Designing a minibinder against a Saprospiraceae pectate lyase

An arginine stood out on one strand of the target, its charged side chain set between an isoleucine and a valine. It belonged to pectate lyase from a Saprospiraceae bacterium, and facing it was a 72-residue minibinder. All structures and binding outcomes here were predicted, and none was measured.

Target sequence: MMIRSVILLFFLLMMGQYGNAQAGCSGALLVFLQGTSTGTPEGLVVRDAGNAGYSTLRNVVACAKDGDIITYDQTAMIPVSTSALTQPLDIDKSLTFMGLDINNRPEIMVDFATLGSSPGIRIMNNKTVILKDIDLRESNNPSNNEIIRVDDTSMLKVTGKTVVNKD

Starting binder: MKEFDGQTLFIKPRPDGTVAPLLIDDETGEPAEDQAVLVEQDENGIITIYVFEKDESPDNPLLPLRISVEPS

This is the structural model for those sequences.
């Protein structure tokens, strides 16, 4: 029984890793872990506030392609419209992150308690990232580390309305 | 808080680890007249970008954003 339980756990862990890596946006194992999948996105829509998992900012970025626009279903992101990053989010695609309501903007929060000196977001490989109507938040950042690191081939653009909050 | 009313802040890193941010009018593609951008870089290479209204005190920035440049 104990050997069967360890093998099952290992198989589930391997299936989880395998599903995410091979399927990208919506692999069968990712659906299994999240319980449900959303329908076909028009654009790419963040619906979960967590650092990782289905419909999180990280998951949506992994599914995106150059030129895509990422939006937010803020009613699904209860209780807050905040994407929490506890690991760097690597963006090697040209993407627009777009809030849809200038008076109720989604937020990307970078939690340095687990990141340490790493940035929350890294933009790389000659790509342009646009933040439109997106707020930023720094948590646990007494050393004033940077939220965003941009490689010298890439560009960051900020437009709409933006607040940078520091806890 | 900063509202970029028809404007976009361009943050373009240079290979030497500096940035030359520009505030660009979206309609004309020309630099915006009414705002100033200040850049401070610390000893660790962390860059703080401040946006002000032109003629406003630089002690009250509209947007302090901290970034860094990754050399490629």
């Amino acid at each position: 029984m104990m050997i069967r339980s360890v093998i099952l756990l290992f198989f589930l862990l391997m299936m989880g890793q395998y599903g995410n890596a091979q399927a990208g946006c919506s692999g069968a194992l990712l659906v299994f872990l999240q319980g449900t999948s959303t329908g076909t996105p028009e654009g790419l829509v963040v619906r979960d506030a967590g650092n990782a998992g289905y419909s999180t900012l990280r998951n949506v970025v992994a599914c995106a392609k150059d030129g895509d626009i990422i939006t937010y279903d803020q009613t699904a992101m209860i209780p807050v419209s905040t994407s929490a990053l506890t690991q760097p989010l690597d963006i090697d695609k040209s993407l627009t992150f777009m809030g849809l309501d200038i008076n109720n903007r989604p937020e990307i929060m970078v939690d340095f308690a687990t990141l340490g000196s790493s940035p929350g977001i890294r933009i790389m490989n000659n790509k342009t990232v646009i933040l439109k109507d997106i707020d930023l938040r720094e948590s646990n950042n007494p050393s004033n580390n940077e939220i965003i690191r941009v490689d010298d081939t890439s560009m960051l653009k900020v437009t709409g309305k933006t607040v940078v909050n520091k806890d | 808080m900063k509202e970029f009313d028809g404007q976009t802040l361009f943050i373009k890193p240079r290979p030497d680890g500096t940035v030359a941010p520009l505030l660009i009018d979206d309609e004309t593609g020309e630099p915006a007249e009414d705002q100033a951008v200040l850049v401070e870089q610390d000893e660790n290479g962390i860059i703080t970008i401040y946006v002000f209204e032109k003629d406003e005190s630089p002690d009250n920035p509209l947007l302090p954003l901290r970034i860094s440049v990754e050399p490629s």

That arginine was R149. Every residue I number above 100 is the target's, and the rest are the binder's. The binder's first strand made backbone hydrogen bonds with L156 and V158, and its fifth with I147, I148, V150 and D152. Its opening loop lay against G160, K161 and T162. Each round mutated the best design so far.

Round 1, F10→M/D26→N/R66→E/I67→L, ranked far worse than the start. Positions 10, 26 and 67 kept their contacts. R66 had formed a salt bridge with E138, rested against N144 and E146, and bonded to the I147 backbone. Glutamate traded all that for a bridge to K166 and put a negative charge beside E138, probably a poor exchange.

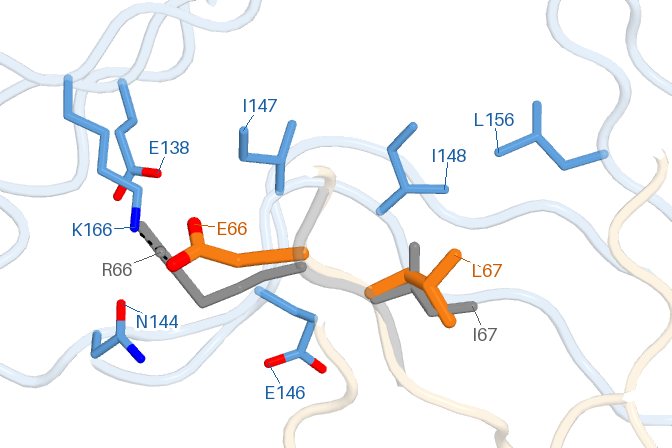
R66→E and I67→L near target E138, I148 and K166, with old side chains gray, new ones orange and target residues blue. Only one of the repeated predictions is pictured each time, with dashes for its possible hydrogen bonds; the text goes by what most predictions agree on, which may be fewer bonds.

In round 2, L9→Q/F10→M/P13→M/S72→A also ranked far worse. The binder could not be placed reliably, so there were no new contacts to read. Three mutations fell in the first strand, which had met V150, M155 and V158, and they may have unsettled its pairing.

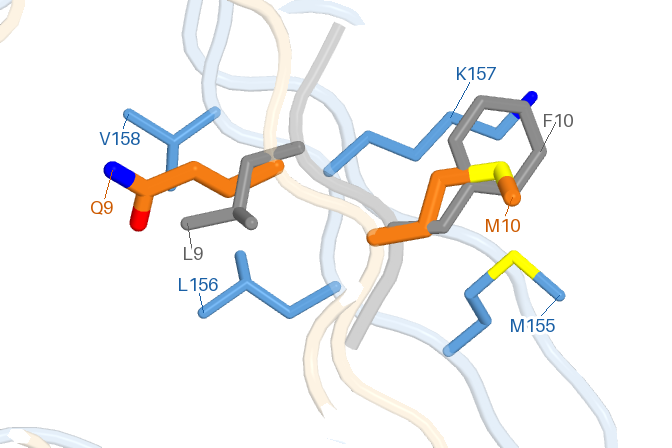
F10→M and L9→Q beside target M155, K157 and V158.

Round 3 tried K2→D/F4→K/R14→D/L63→M, which ranked far worse. F4 had covered V158, T159 and G160, whereas lysine only grazed G160. Position 2 lost its backbone bond to T162, and position 63 kept only V164. A charged side chain likely suited the nonpolar V158 poorly.

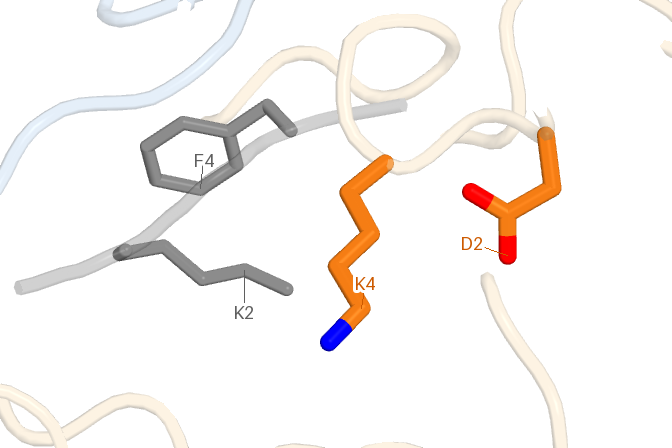
F4→K and K2→D, with the old binder laid onto the new pose.

With E3→D/S72→I, round 4 ranked worse. D3 gained a salt bridge to K161, but the terminal isoleucine, though it touched D151 through T153, lacked the hydroxyl that had bonded to D152. K2's backbone bond to T162 also went, and these losses may have outweighed the gains.

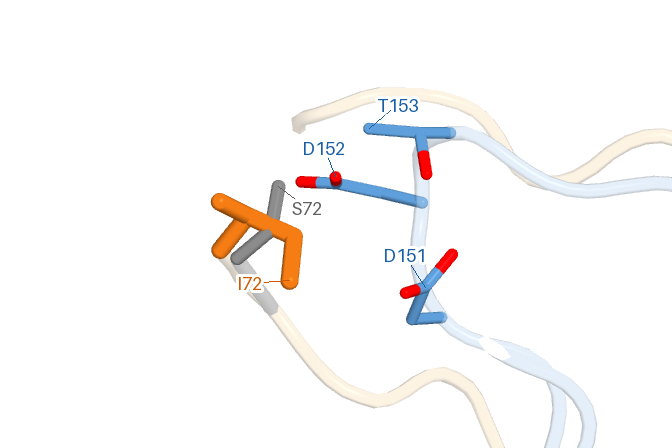
S72→I beside target D151, D152 and T153.

Round 5 brought K2→R/F4→W/P15→A/I46→E and ranked far worse. Tryptophan held only V158, and the loop's backbone bonds to G160 and T162 disappeared. On the fourth strand, E46 sat near E146, where repulsion may have added to the cost.

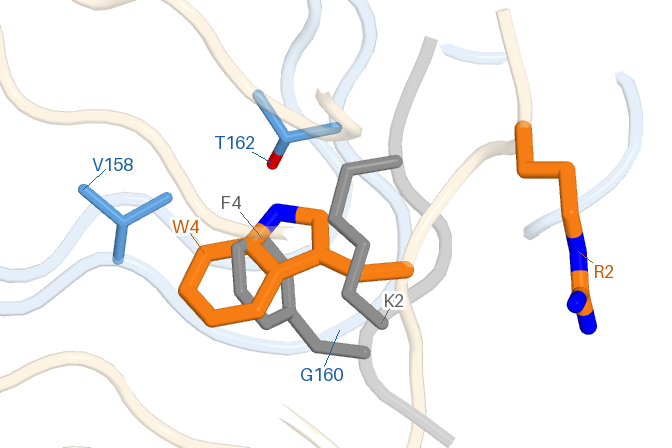
F4→W and K2→R near target V158, G160 and T162, with the old binder laid onto the new pose.

F4→L/P13→A, in round 6, ranked far worse too. Leucine kept V158 but let go of T159 and G160. L4 and A13 made new backbone bonds to T162 and S154 respectively, while K2 and Q7 lost theirs. Perhaps the aromatic ring or proline's rigidity was missed.

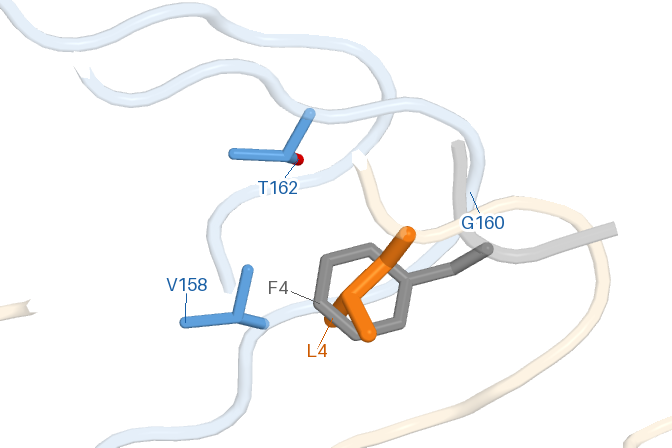
F4→L near target V158, G160 and T162, with the old binder laid onto the new pose.

Round 7 combined E3→D/F4→M/K12→E/V69→M, and the result ranked far worse. M4 preserved much of phenylalanine's footprint, but E12 lost lysine's hydrogen bond to the T153 backbone, and position 69 shifted from D152 to V150. Contacts from M1 and K2 also fell away, leaving no single clear cause.

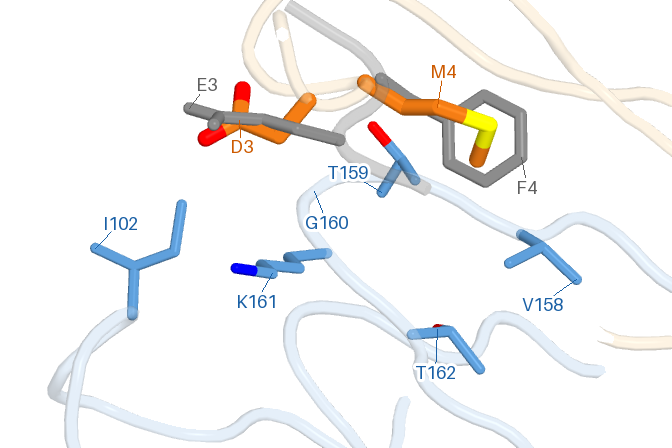
F4→M and E3→D near target V158, G160 and K161.

In round 8, L9→M/P13→L ranked far worse, with no dependable bound arrangement. P13 had nestled against V150 and D152, and its compact ring may have shaped the strand in a way leucine could not, although L9 changed too.

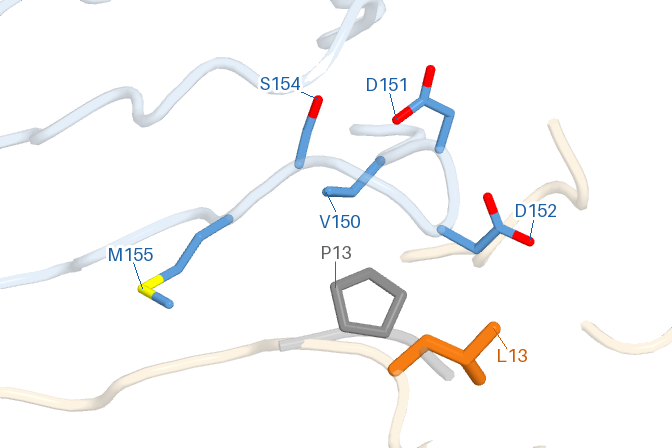
P13→L near target V150, D152 and S154.

Round 9, L9→D/K12→R/R66→E/S68→E, ranked far worse, and the binder's placement was again uncertain. S68 had hydrogen-bonded to E146 and R149. Acids at 66 and 68 would have faced the acidic E138 and E146, and aspartate at 9 may have disturbed the first strand.

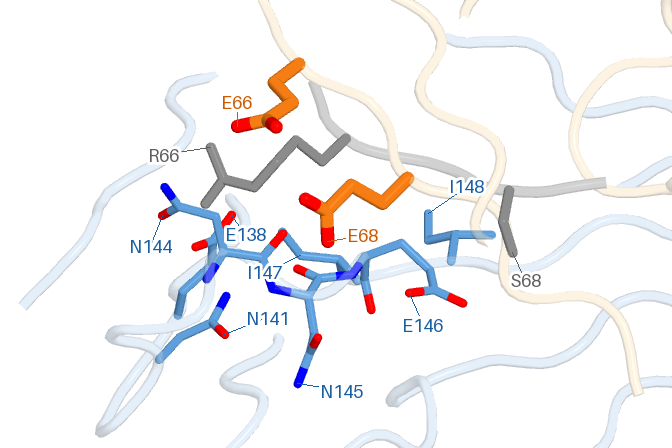
R66→E and S68→E near target E138 and E146, with the variant laid onto the earlier design's pose.

Round 10 tried I11→L/I67→M, which ranked better and became the best design so far. L11 kept both the backbone bond and the side-chain contact with L156. Position 67 moved from I148 to V150, plausibly because the longer, flexible methionine could reach that nonpolar side chain. Elsewhere, F4 took over the T162 backbone bond from K2, and D5 met K161. Neither mutation was tested alone.

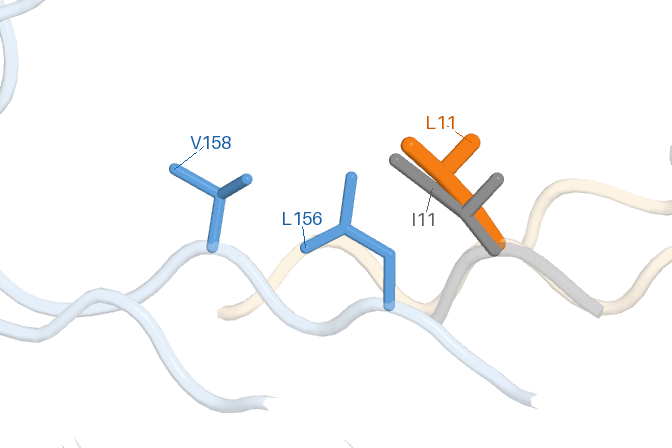
I11→L beside target L156 and V158.

Against that new design, round 11's R66→A/E70→D ranked far worse and gave no trustworthy pose. Alanine could not supply arginine's salt bridge to E138 or its hydrogen bond to the N145 backbone. The shorter aspartate may also have fitted less well against R149 and D151.

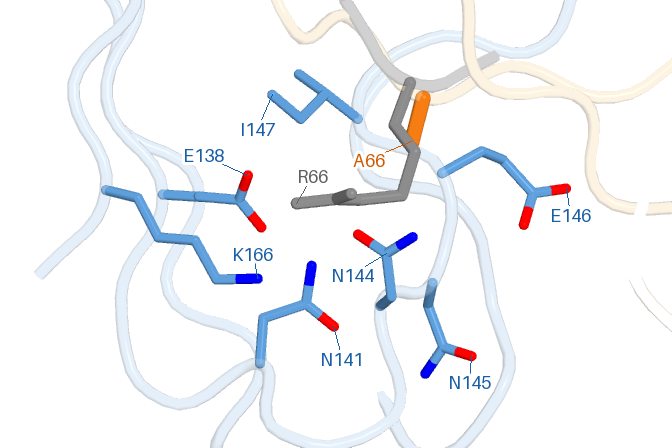
R66→A near target E138, N144 and N145.

D5→E/P71→I ranked worse in round 12. Position 5 left K161 and merely brushed G160, while position 71 stayed at the fringe of D152. Removing proline may have loosened the binder's tail, but the contacts explained little.

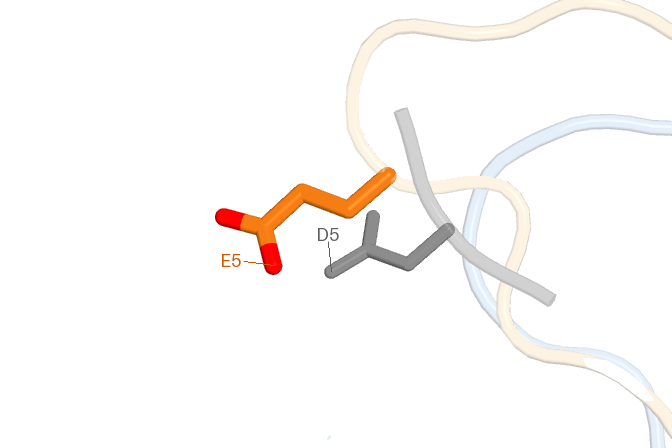
D5→E, with the old binder laid onto the new pose.

Round 13 paired F4→W/R14→H and ranked far worse. Tryptophan touched V158 and T162, and its backbone bond switched from T162 to G160. Position 14 remained peripheral. D5 lost K161 and P13 lost D151, though Q7 and T8 gained contacts, so the bigger ring may have shifted the binder's seating.

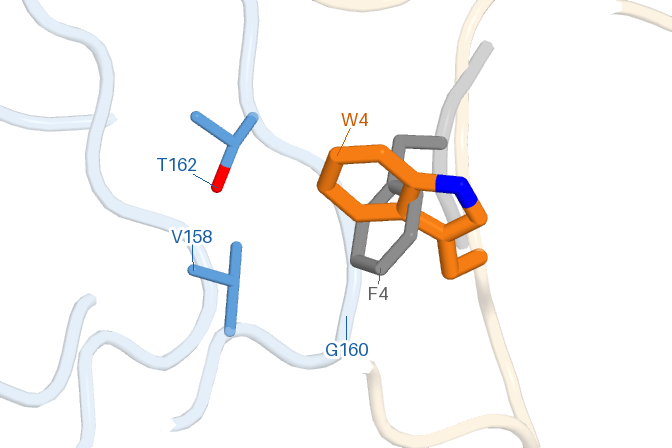
F4→W near target V158, G160 and T162, with the old binder laid onto the new pose.

In round 14, D5→E/Q7→L/L11→I/P64→E ranked better, and all four mutations were carried forward. E5 reached I102 as well as K161, while T8 gained contact with K157 and F10 with M155. The restored I11 still held L156, and L7 and E64 hardly met the target. Since D5→E had also appeared in round 12, any benefit from its longer reach probably depended on the accompanying mutations.

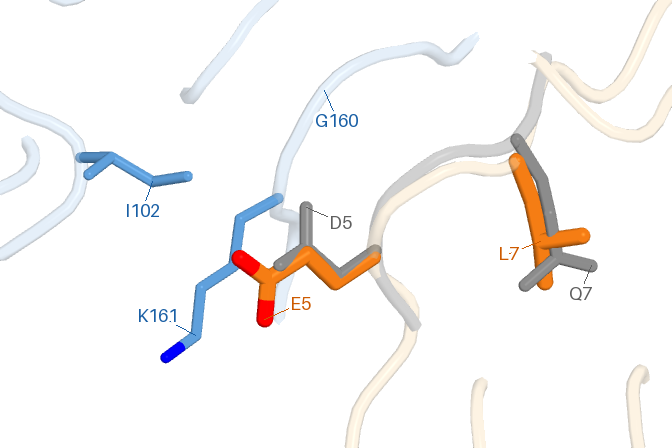
D5→E and Q7→L near target I102, G160 and K161.

Round 15, F4→L/E5→Q, ranked worse than that design. Leucine retained V158 but lost T162, backbone bond included, and glutamine drew back from I102 and K161. The contacts just gained by T8 and F10 vanished. Losing both the ring and the negative charge near K161 likely loosened the loop.

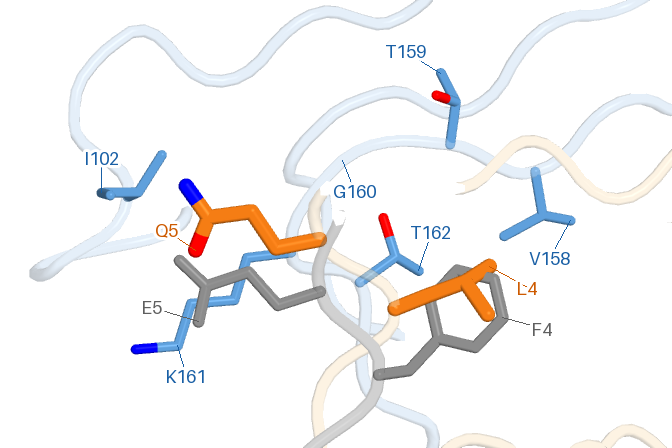
F4→L and E5→Q near target I102, V158, K161 and T162.

With E3→Q/T8→S/F10→H/E70→K, round 16 ranked about the same and was not kept. Q3 replaced the salt bridge to K161 with a hydrogen bond, S8 still bonded to T159, and H10 kept K157 but not M155. K70 gave up the bridge to R149 yet preserved its backbone bonds to V150 and D152. New backbone bonds from G6 and L7 to G160 may have offset the losses.

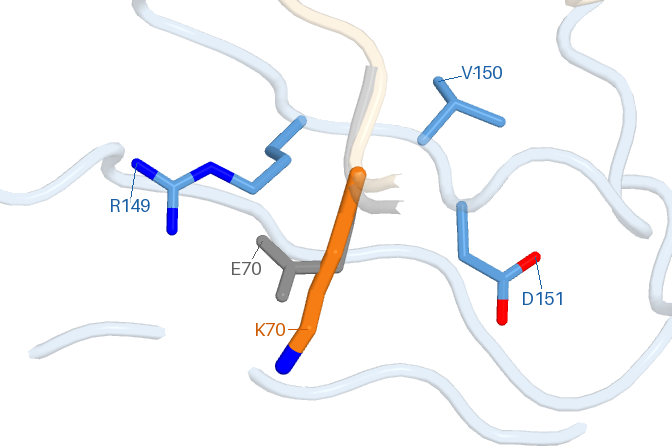
E70→K beside target R149, V150 and D151.

The overall best was the design from round 14, which differed from the start by D5→E/Q7→L/P64→E/I67→M. It ranked far better than the start, and its interface was predicted with confidence.

Final binder: MKEFEGLTLFIKPRPDGTVAPLLIDDETGEPAEDQAVLVEQDENGIITIYVFEKDESPDNPLLELRMSVEPS

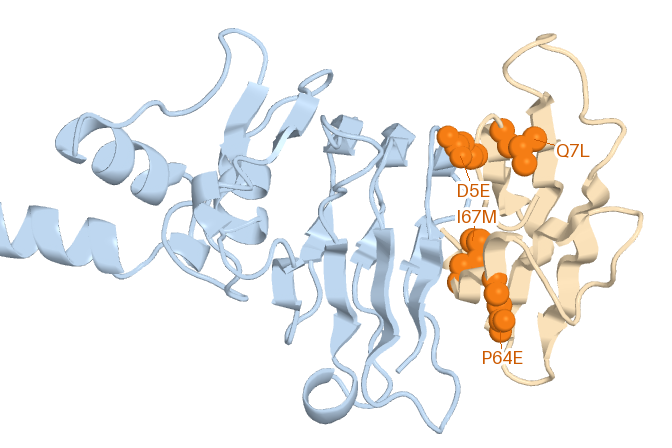
The final complex, with the target pale blue, the binder pale orange and side chains that differ from the start as orange spheres.

So what did this target want? The predictions favored two binder strands paired with its backbone, through positions 9 and 11 on one side and 66, 68 and 70 on the other. The best designs held phenylalanine at 4 against V158, leucine at 9, proline at 13, arginine at 66 facing E138, and a small hydroxyl at 68 for E146 and R149. Improvements came with an aliphatic residue at 11, methionine at 67 and, in the right company, glutamate at 5. Because mutations always arrived in groups, each preference remained an inference.

The predictions disfavored replacing F4, L9, P13 or R66, and placing acids opposite E138 or E146. They tolerated a joint change at 3, 8, 10 and 70, even one that gave up the salt bridge to R149 while leaving the backbone pairing around that arginine intact.